# Reading a nanobody interface on an HMA domain

A glutamine on a helix is the landmark of this site. Its amide can both donate and accept hydrogen bonds, and it lies among small and hydrophobic neighbors, with a loop and a strand close by. The target is an HMA domain-containing protein from a Deltaproteobacteria bacterium, and the binder is a nanobody. All structures and binding effects here come from computation, not experiment.

Target sequence: MVALNGHKQASKAEIGFETFPCEPCATEAGKLLQSLQGMIQITFDPAVERLAVFFDPKGVKIPSILATLQSFGLKPKVVSIASPIDQAAQQ

Starting nanobody: EVQLVESGGGLVQTGGSLRLSCTASGSGFFGYSSGWYRQVPGTQYELVAGILSDGRILYEDSVKGRFTISRDNAKNTLYLQMNSLKPEDTGMYYCAGIPSPGAQPSWGQGTQVTVSS

A model of the two together, with the target as the first chain:
């Protein structure tokens, strides 16, 4: 279990795919995503066909995450983003 | 660190065309994996078009048939030809790429595309 207590400004992105990757493919993509500077935690949830990524937005940007997934031949689409900045902008 | 410089964005009417360009500093940057991404209000970010290391090209379904991605490795430039533009194509377009397996991605500052009705 990855604790997020030290990452108060962490952003979360929920990522869907046109074709959800096979489990070994998702595992390999997750390892490469984890190597990106600023990545905190990656959770693959096949039950809802989502990849959840928690990241420091000052260290890694969404286009970098998408480019990494695309390099595996995936067609990622961000379904939602949750962060303190995004929530404030929606007031 | 590789720097990407984007150009070609602007205001265009529905049905119009734009050609985006993205030039990388340093040779060979677009030889592995690269693509165009956009931030569309309400949907956050999505792949628009990408070129894989084996040459396969991916398009988001809503742009297929209207947009064409290409690259000129001699000029270190990635292109996106956008035809038959629609208001829903409005967004900030980013060029991004990974020059080799395991390398950190680089991305540009983004260029605004606005399609008026």
């Amino acid at each position: 279990m990855v604790a997020l207590n030290g990452h108060k400004q962490a952003s979360k992105a929920e990522i869907g795919f046109e074709t959800f990757p096979c489990e070994p493919c998702a595992t390999e993509a997750g390892k490469l995503l984890q190597s990106l500077q600023g990545m905190i935690q990656i959770t693959f949830d096949p039950a809802v066909e989502r990849l959840a990524v928690f990241f420091d937005p000052k260290g890694v940007k969404i286009p970098s995450i998408l480019a990494t997934l695309q390099s595996f031949g995936l067609k990622p689409k961000v379904v939602s983003i949750a962060s303190p900045i995004d929530q404030a902008a929606q007031q | 660190e590789v720097q990407l410089v984007e150009s070609g964005g602007g205001l265009v009417q529905t049905g119009g065309s734009l050609r985006l360009s993205c030039t990388a500093s340093g040779s060979g940057f677009f030889g592995y994996s690269s693509g165009w991404y956009r931030q569309v209000p309400g949907t956050q970010y999505e792949l628009v078009a990408g070129i894989l290391s084996d040459g396969r090209i991916l398009y988001e379904d809503s742009v297929k048939g209207r947009f064409t991605i290409s690259r000129d490795n001699a000029k270190n430039t990635l292109y996106l030809q956008m035809n038959s533009l629609k208001p829903e194509d409005t967004g900030m377009y980013y060029c991004a790429g990974i020059p080799s397996p395991g390398a950190q991605p680089s991305w540009g500052q983004g260029t605004q595309v606005t399609v008026s009705s």

Numbering runs sequentially along each chain. The glutamine is target Q70, initially touched by binder S33 in CDR1, L52 in CDR2, and framework residues Y37 and L47. Binder E46 and D61 form salt bridges with target K77 and K75, while CDR3 lies near target L36 and S64. Each trial alters the working design, the best so far.

## CDR1 and CDR2 around Q70

Trial 1 swaps L to A at position 52, and the binder is predicted to bind more tightly. The leucine rests against target Q70, S71 and G73, whereas alanine hardly reaches them. In exchange, the backbones of binder S34 and I51 gain hydrogen bonds to Q70. The shorter side chain probably lets the loops settle closer. A52 joins the working design.

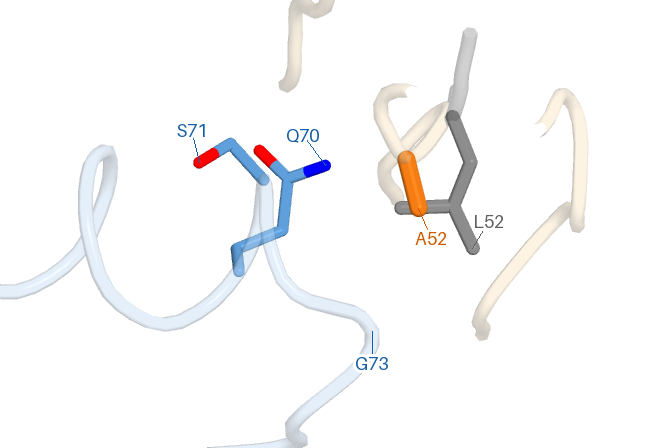
L to A at position 52 beside target Q70, S71 and G73, with the old side chain gray, the new one orange and target residues blue. Dashes in these pictures mark polar contacts in a single prediction; some don't hold up in repeat predictions, and the text doesn't count them.

Trial 2 combines S to T at position 33 with S to N at position 34, and is expected to lower affinity. T33 adds a hydrogen bond to target Q70, and N34 keeps the backbone bond. Binder Q104 loses touch with target L36, but the contacts offer no clear explanation. Both serines stay.

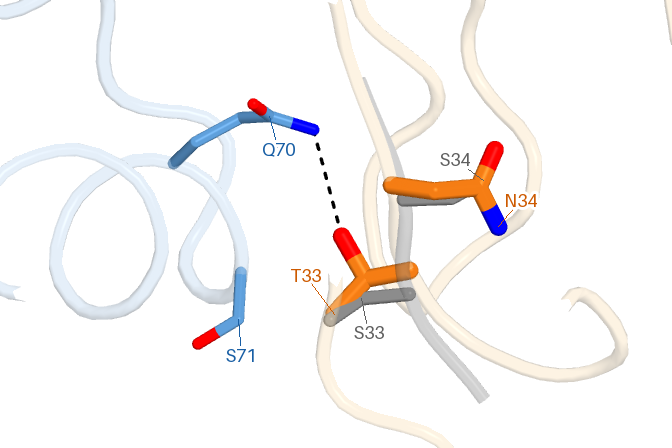
S to T at position 33 and S to N at position 34, near target Q70 and S71.

In trial 3, S to K at position 34 and G to R at position 50 are predicted to be very detrimental to binding. No reliable bound arrangement emerges. Both original residues are small and close to target Q70, so long, charged replacements may not fit.

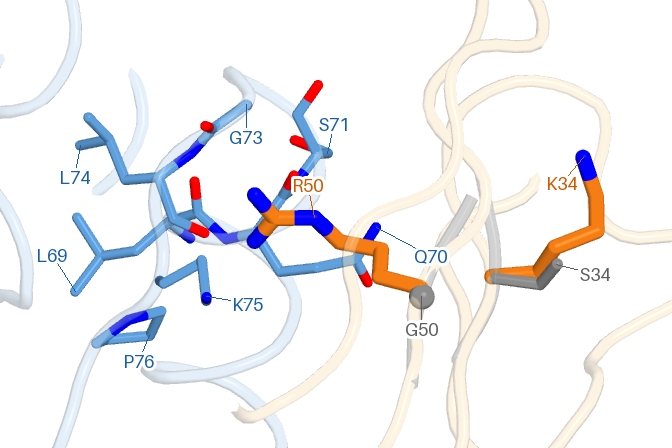
G to R at position 50 and S to K at position 34, laid onto the earlier pose near target Q70, S71 and K75.

## The helix face and its flanking loop

Trial 4 makes S to R at position 53 and P to W at position 105, which together seem unfavorable to binding in the model. R53 keeps a backbone bond to target S71 and reaches F72. In CDR3, W105 trades target L36 and S64 for A67, T68 and S71. Meanwhile, binder Y37 and Y45 lose contact with target L66 and I62, so the added bulk may unseat the framework. Neither swap is kept.

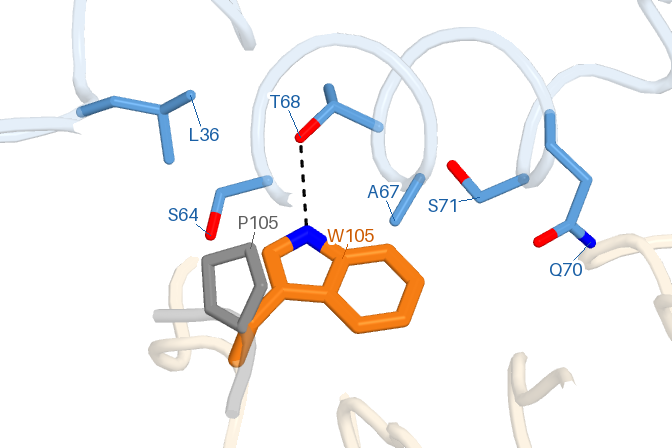
P to W at position 105, with target L36, S64, A67, T68 and S71.

Trial 5 brings S to L at position 33, G to S at position 50, A to N at position 52 and R to H at position 56. The modelled complex seems far more loosely bound, with no dependable placement of the binder. The first three swaps enlarge residues facing target Q70 and S71, which suggests crowding without identifying a culprit.

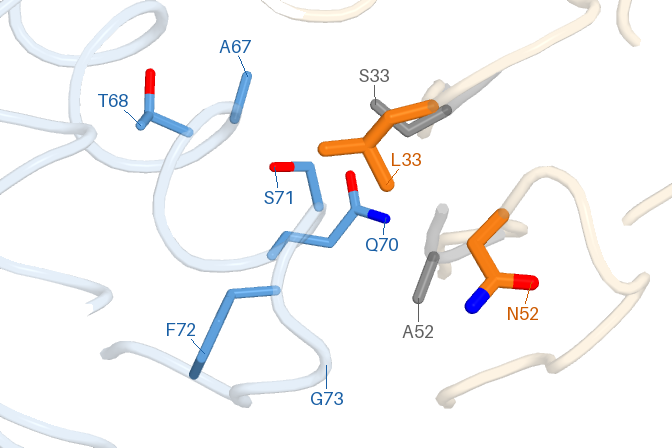
S to L at position 33 and A to N at position 52, laid onto the earlier pose near target Q70, S71 and G73.

Trial 6 carries S to T at position 34, G to V at position 50, L to I at position 58 and Y to S at position 59. By prediction, this binder should bind much less avidly than the working design, and its position is uncertain. The original L58 and Y59 meet the target loop at G73 and K75. Branching near the backbone at 34, 50 or 58 could disturb that close fit.

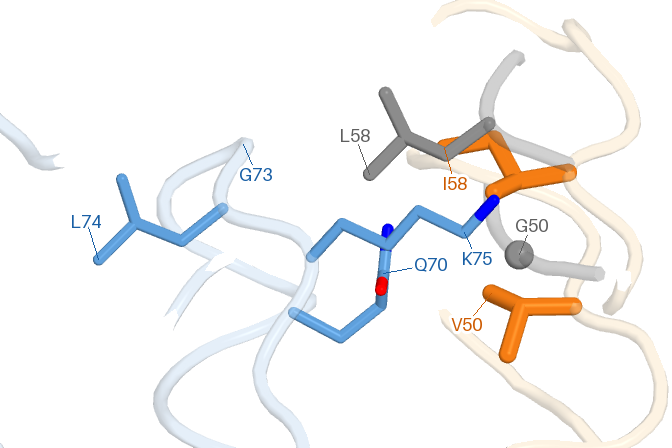
L to I at position 58 and G to V at position 50, near target Q70, G73 and K75.

With trial 7, P to T at position 105, the binder is computed to bind less tightly. Threonine keeps target S64 and exchanges L36 for A67. Binder Q104 loses its contacts with target S35 and L36, while framework Y45 and L47 gain backbone bonds to target V78 and P76. Those gains apparently fail to offset the disturbance in CDR3, and proline remains.

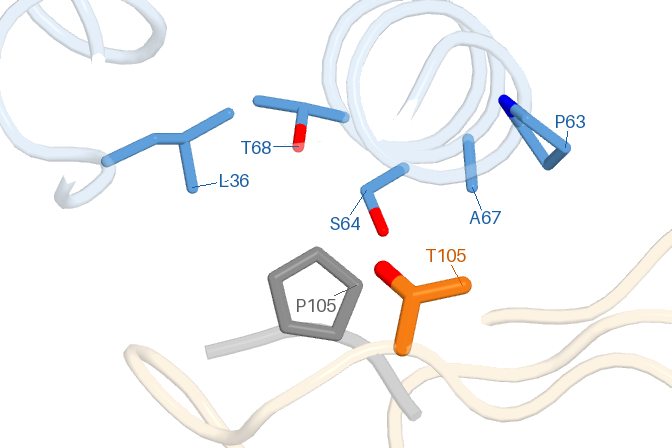
P to T at position 105, among target L36, S64 and A67.

Trial 8 pairs S to K at position 34 with L to P at position 58, and is expected to lower affinity sharply. The binder has no well-defined placement. Lysine may crowd target Q70, or proline may distort the stretch of CDR2 facing G73 and K75.

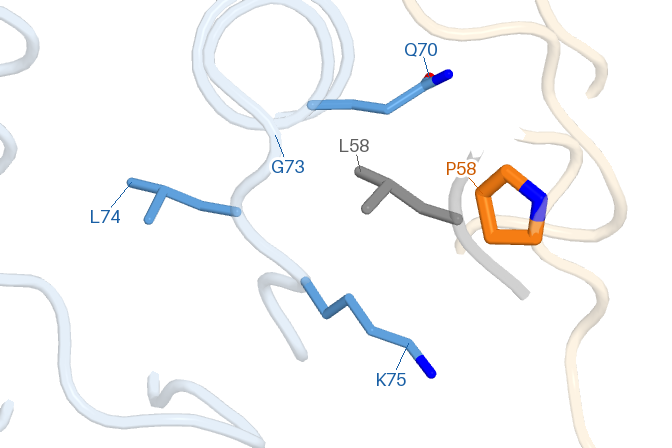
L to P at position 58, near target G73, L74 and K75.

In trial 9, S to P at position 33 and P to M at position 105 are likely very detrimental to predicted binding. No trustworthy complex is found. The swaps remove a hydroxyl beside target S71 and a rigid ring beside S64, and their effects cannot be separated.

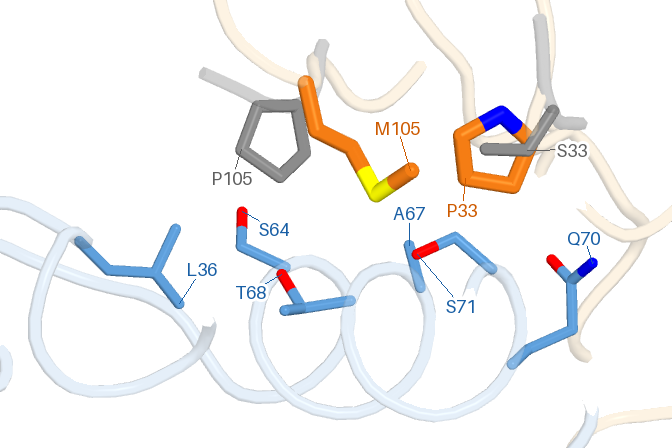
P to M at position 105 and S to P at position 33, laid onto the earlier pose near target S64, A67 and S71.

Trial 10 makes G to P at position 35 and A to R at position 96, which appear strongly unfavorable in the model. The binding arrangement is unresolved. The original residues only graze target Q70 and A67, but slight contact need not mean spare room: their smallness may let the helix approach. The working design still carries only the swap at 52.

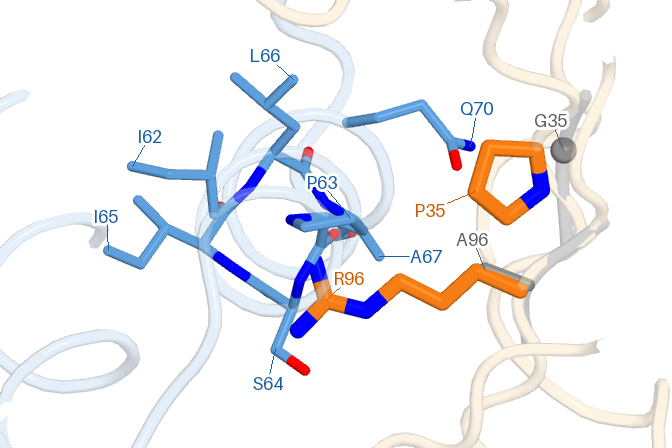
A to R at position 96 and G to P at position 35, laid onto the earlier pose near target L66, A67 and Q70.

## CDR2 at the end of the helix

With trial 11, S to M at position 53 and L to N at position 58, the modelled complex seems more tightly bound. M53 retains the backbone bond to target S71 and adds contact with F72, a natural partner for a flexible nonpolar chain. N58 stays against target K75 and hydrogen-bonds to the backbone of G73, which leucine's side chain cannot do. Either swap could be responsible, and both are carried forward.

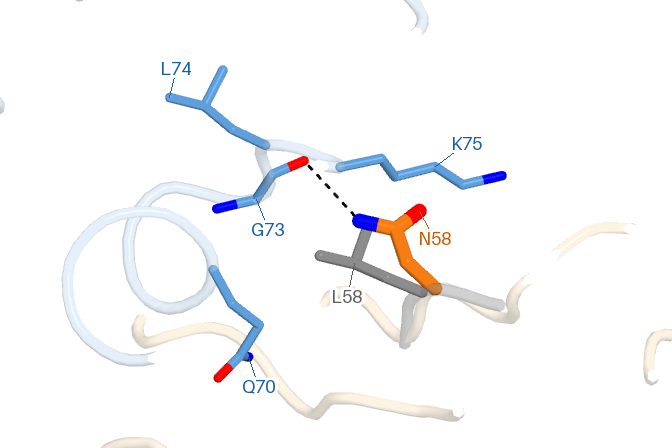
L to N at position 58, beside target G73 and K75.

## The CDR loops along the helix

Trial 12 combines F to I at position 29, S to P at position 34, I to K at position 98 and P to A at position 105. This binder is predicted to bind more avidly than the working design. Position 29 has no lasting target contact before or after. Where I98 only brushed the helix, K98 lies against target A67 and hydrogen-bonds to T68. A105 leaves target L36 for P63 and makes a backbone bond to S64, perhaps through the amide hydrogen that proline lacks.

P34 preserves the backbone bond to target Q70 and may stiffen CDR1. Binder S33 gains bonds to A67 and Q70 as binder Y37 gives up its own, and N58 now only skims the target loop. All four swaps enter the working design, with the credit undivided.

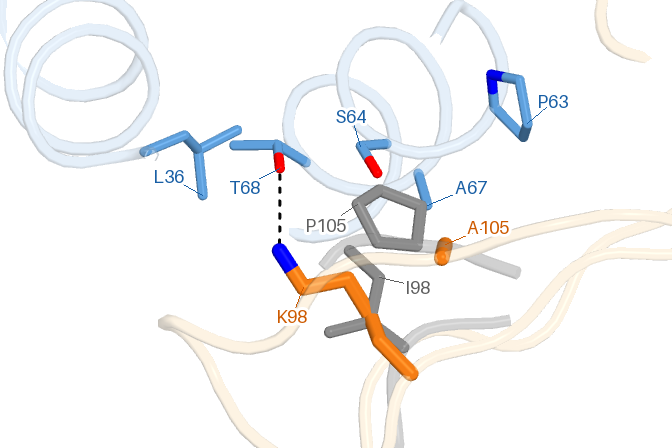
P to A at position 105 and I to K at position 98, with the old binder laid onto the new pose near target P63, S64, A67 and T68.

With trial 13, P to Y at position 34, the binder is predicted to bind far less tightly. The backbone bond to target Q70 disappears, as do the bonds from binder S33 to A67 and Q70. This lone swap suggests that an aromatic ring here pushes CDR1 out of position. P34 stays.

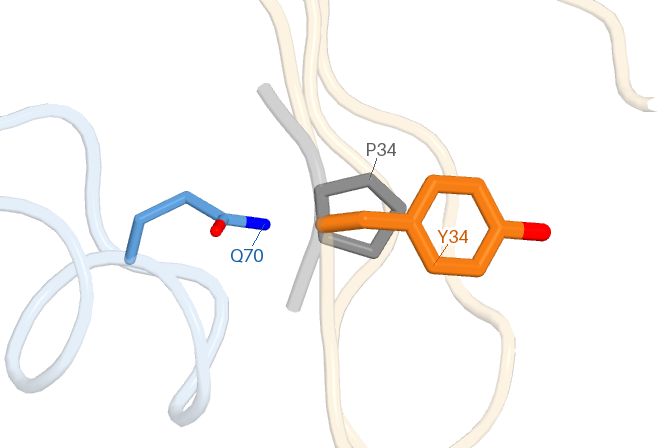
P to Y at position 34, beside target Q70.

Trial 14 makes P to S at position 34, N to L at position 58, K to I at position 98 and A to P at position 105. These reversions are expected to lower affinity greatly. Leucine restores contact with target G73 and K75, but the bonds from position 98 to T68 and from 105 to S64 vanish. Binder S33 also loses its bonds to the helix. The recovered nonpolar contact seems a poor substitute, and the set is dropped.

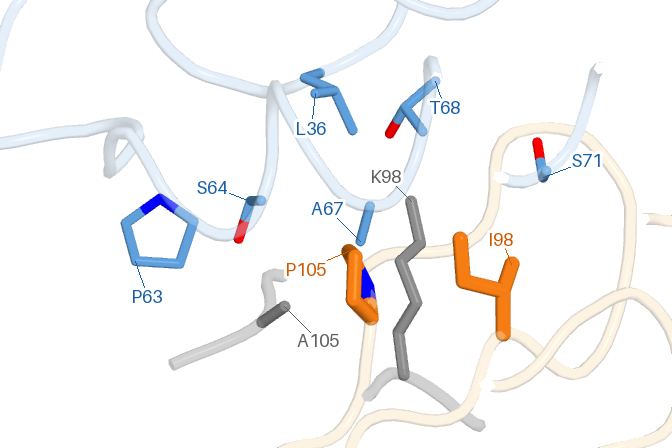
A to P at position 105 and K to I at position 98, near target P63, S64, A67 and T68.

In trial 15, A to L at position 52, N to L at position 58, K to I at position 98 and G to R at position 102 are predicted to be very detrimental. R102 reaches target L32, but I98 cannot bond to T68. As L52 returns to target Q70, S71 and G73, binder I51 and M53 lose their backbone bonds to the helix. This fits the inference from trial 1 that leucine props CDR2 away, although the other swaps may contribute.

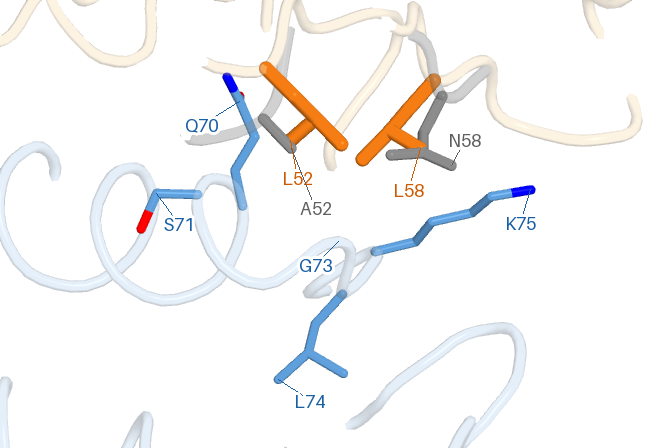
A to L at position 52 and N to L at position 58, near target Q70, S71, G73 and K75.

Trial 16 makes S to D at position 33 and I to L at position 51, which seem strongly unfavorable to computed binding. D33 still touches target S71, but positions 33, 34 and 51 all lose their backbone bonds to Q70. The bond to the backbone of target A67 also goes, plausibly because a carboxylate cannot donate as serine's hydroxyl does. The change at 51 may share the blame.

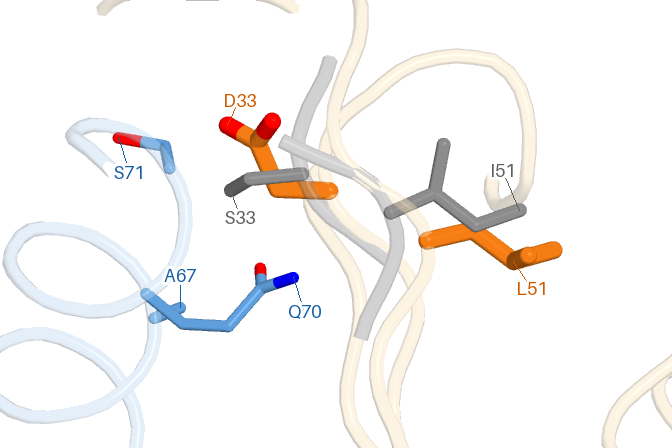
S to D at position 33 and I to L at position 51, near target A67, Q70 and S71.

## The whole interface

The best design is that of trial 12, with I29, P34, A52, M53, N58, K98 and A105. It is predicted to bind far better than the starting nanobody, with moderate confidence in its interface.

Final nanobody: EVQLVESGGGLVQTGGSLRLSCTASGSGIFGYSPGWYRQVPGTQYELVAGIAMDGRINYEDSVKGRFTISRDNAKNTLYLQMNSLKPEDTGMYYCAGKPSPGAQASWGQGTQVTVSS

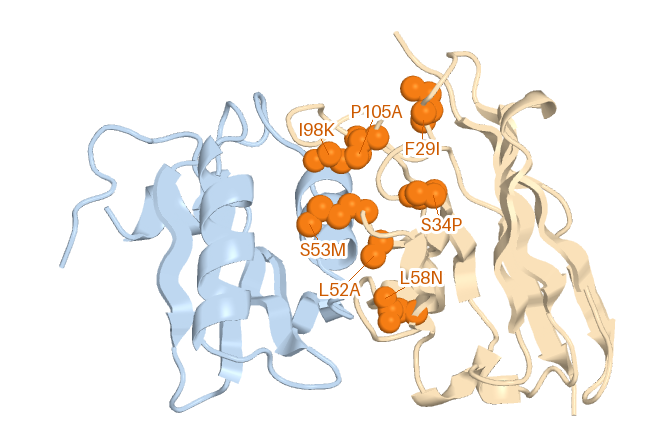
The final complex, with the target pale blue, the binder pale orange and side chains that differ from the start as orange spheres.

The predictions favor a binder that brings its backbone close to target Q70, bonding through positions 33, 34 and 51. They favor alanine over leucine at 52 and proline over tyrosine at 34. Other preferences rest on grouped swaps: serine at 33, glycine at 35 and 50, methionine at 53 against target F72, asparagine at 58, lysine at 98 toward target T68, and alanine at 105 beside target S64.

The framework, never varied at these positions, supplies the rest. Aromatic Y37 and W107 cover target L66, Y45 and L47 make backbone bonds to V78 and P76, and acidic E46 and D61 meet K77 and K75. The predictions argue against bulk at 34 and 52, against tryptophan or threonine at 105, and against added side-chain contact that costs the backbone bonds to the helix.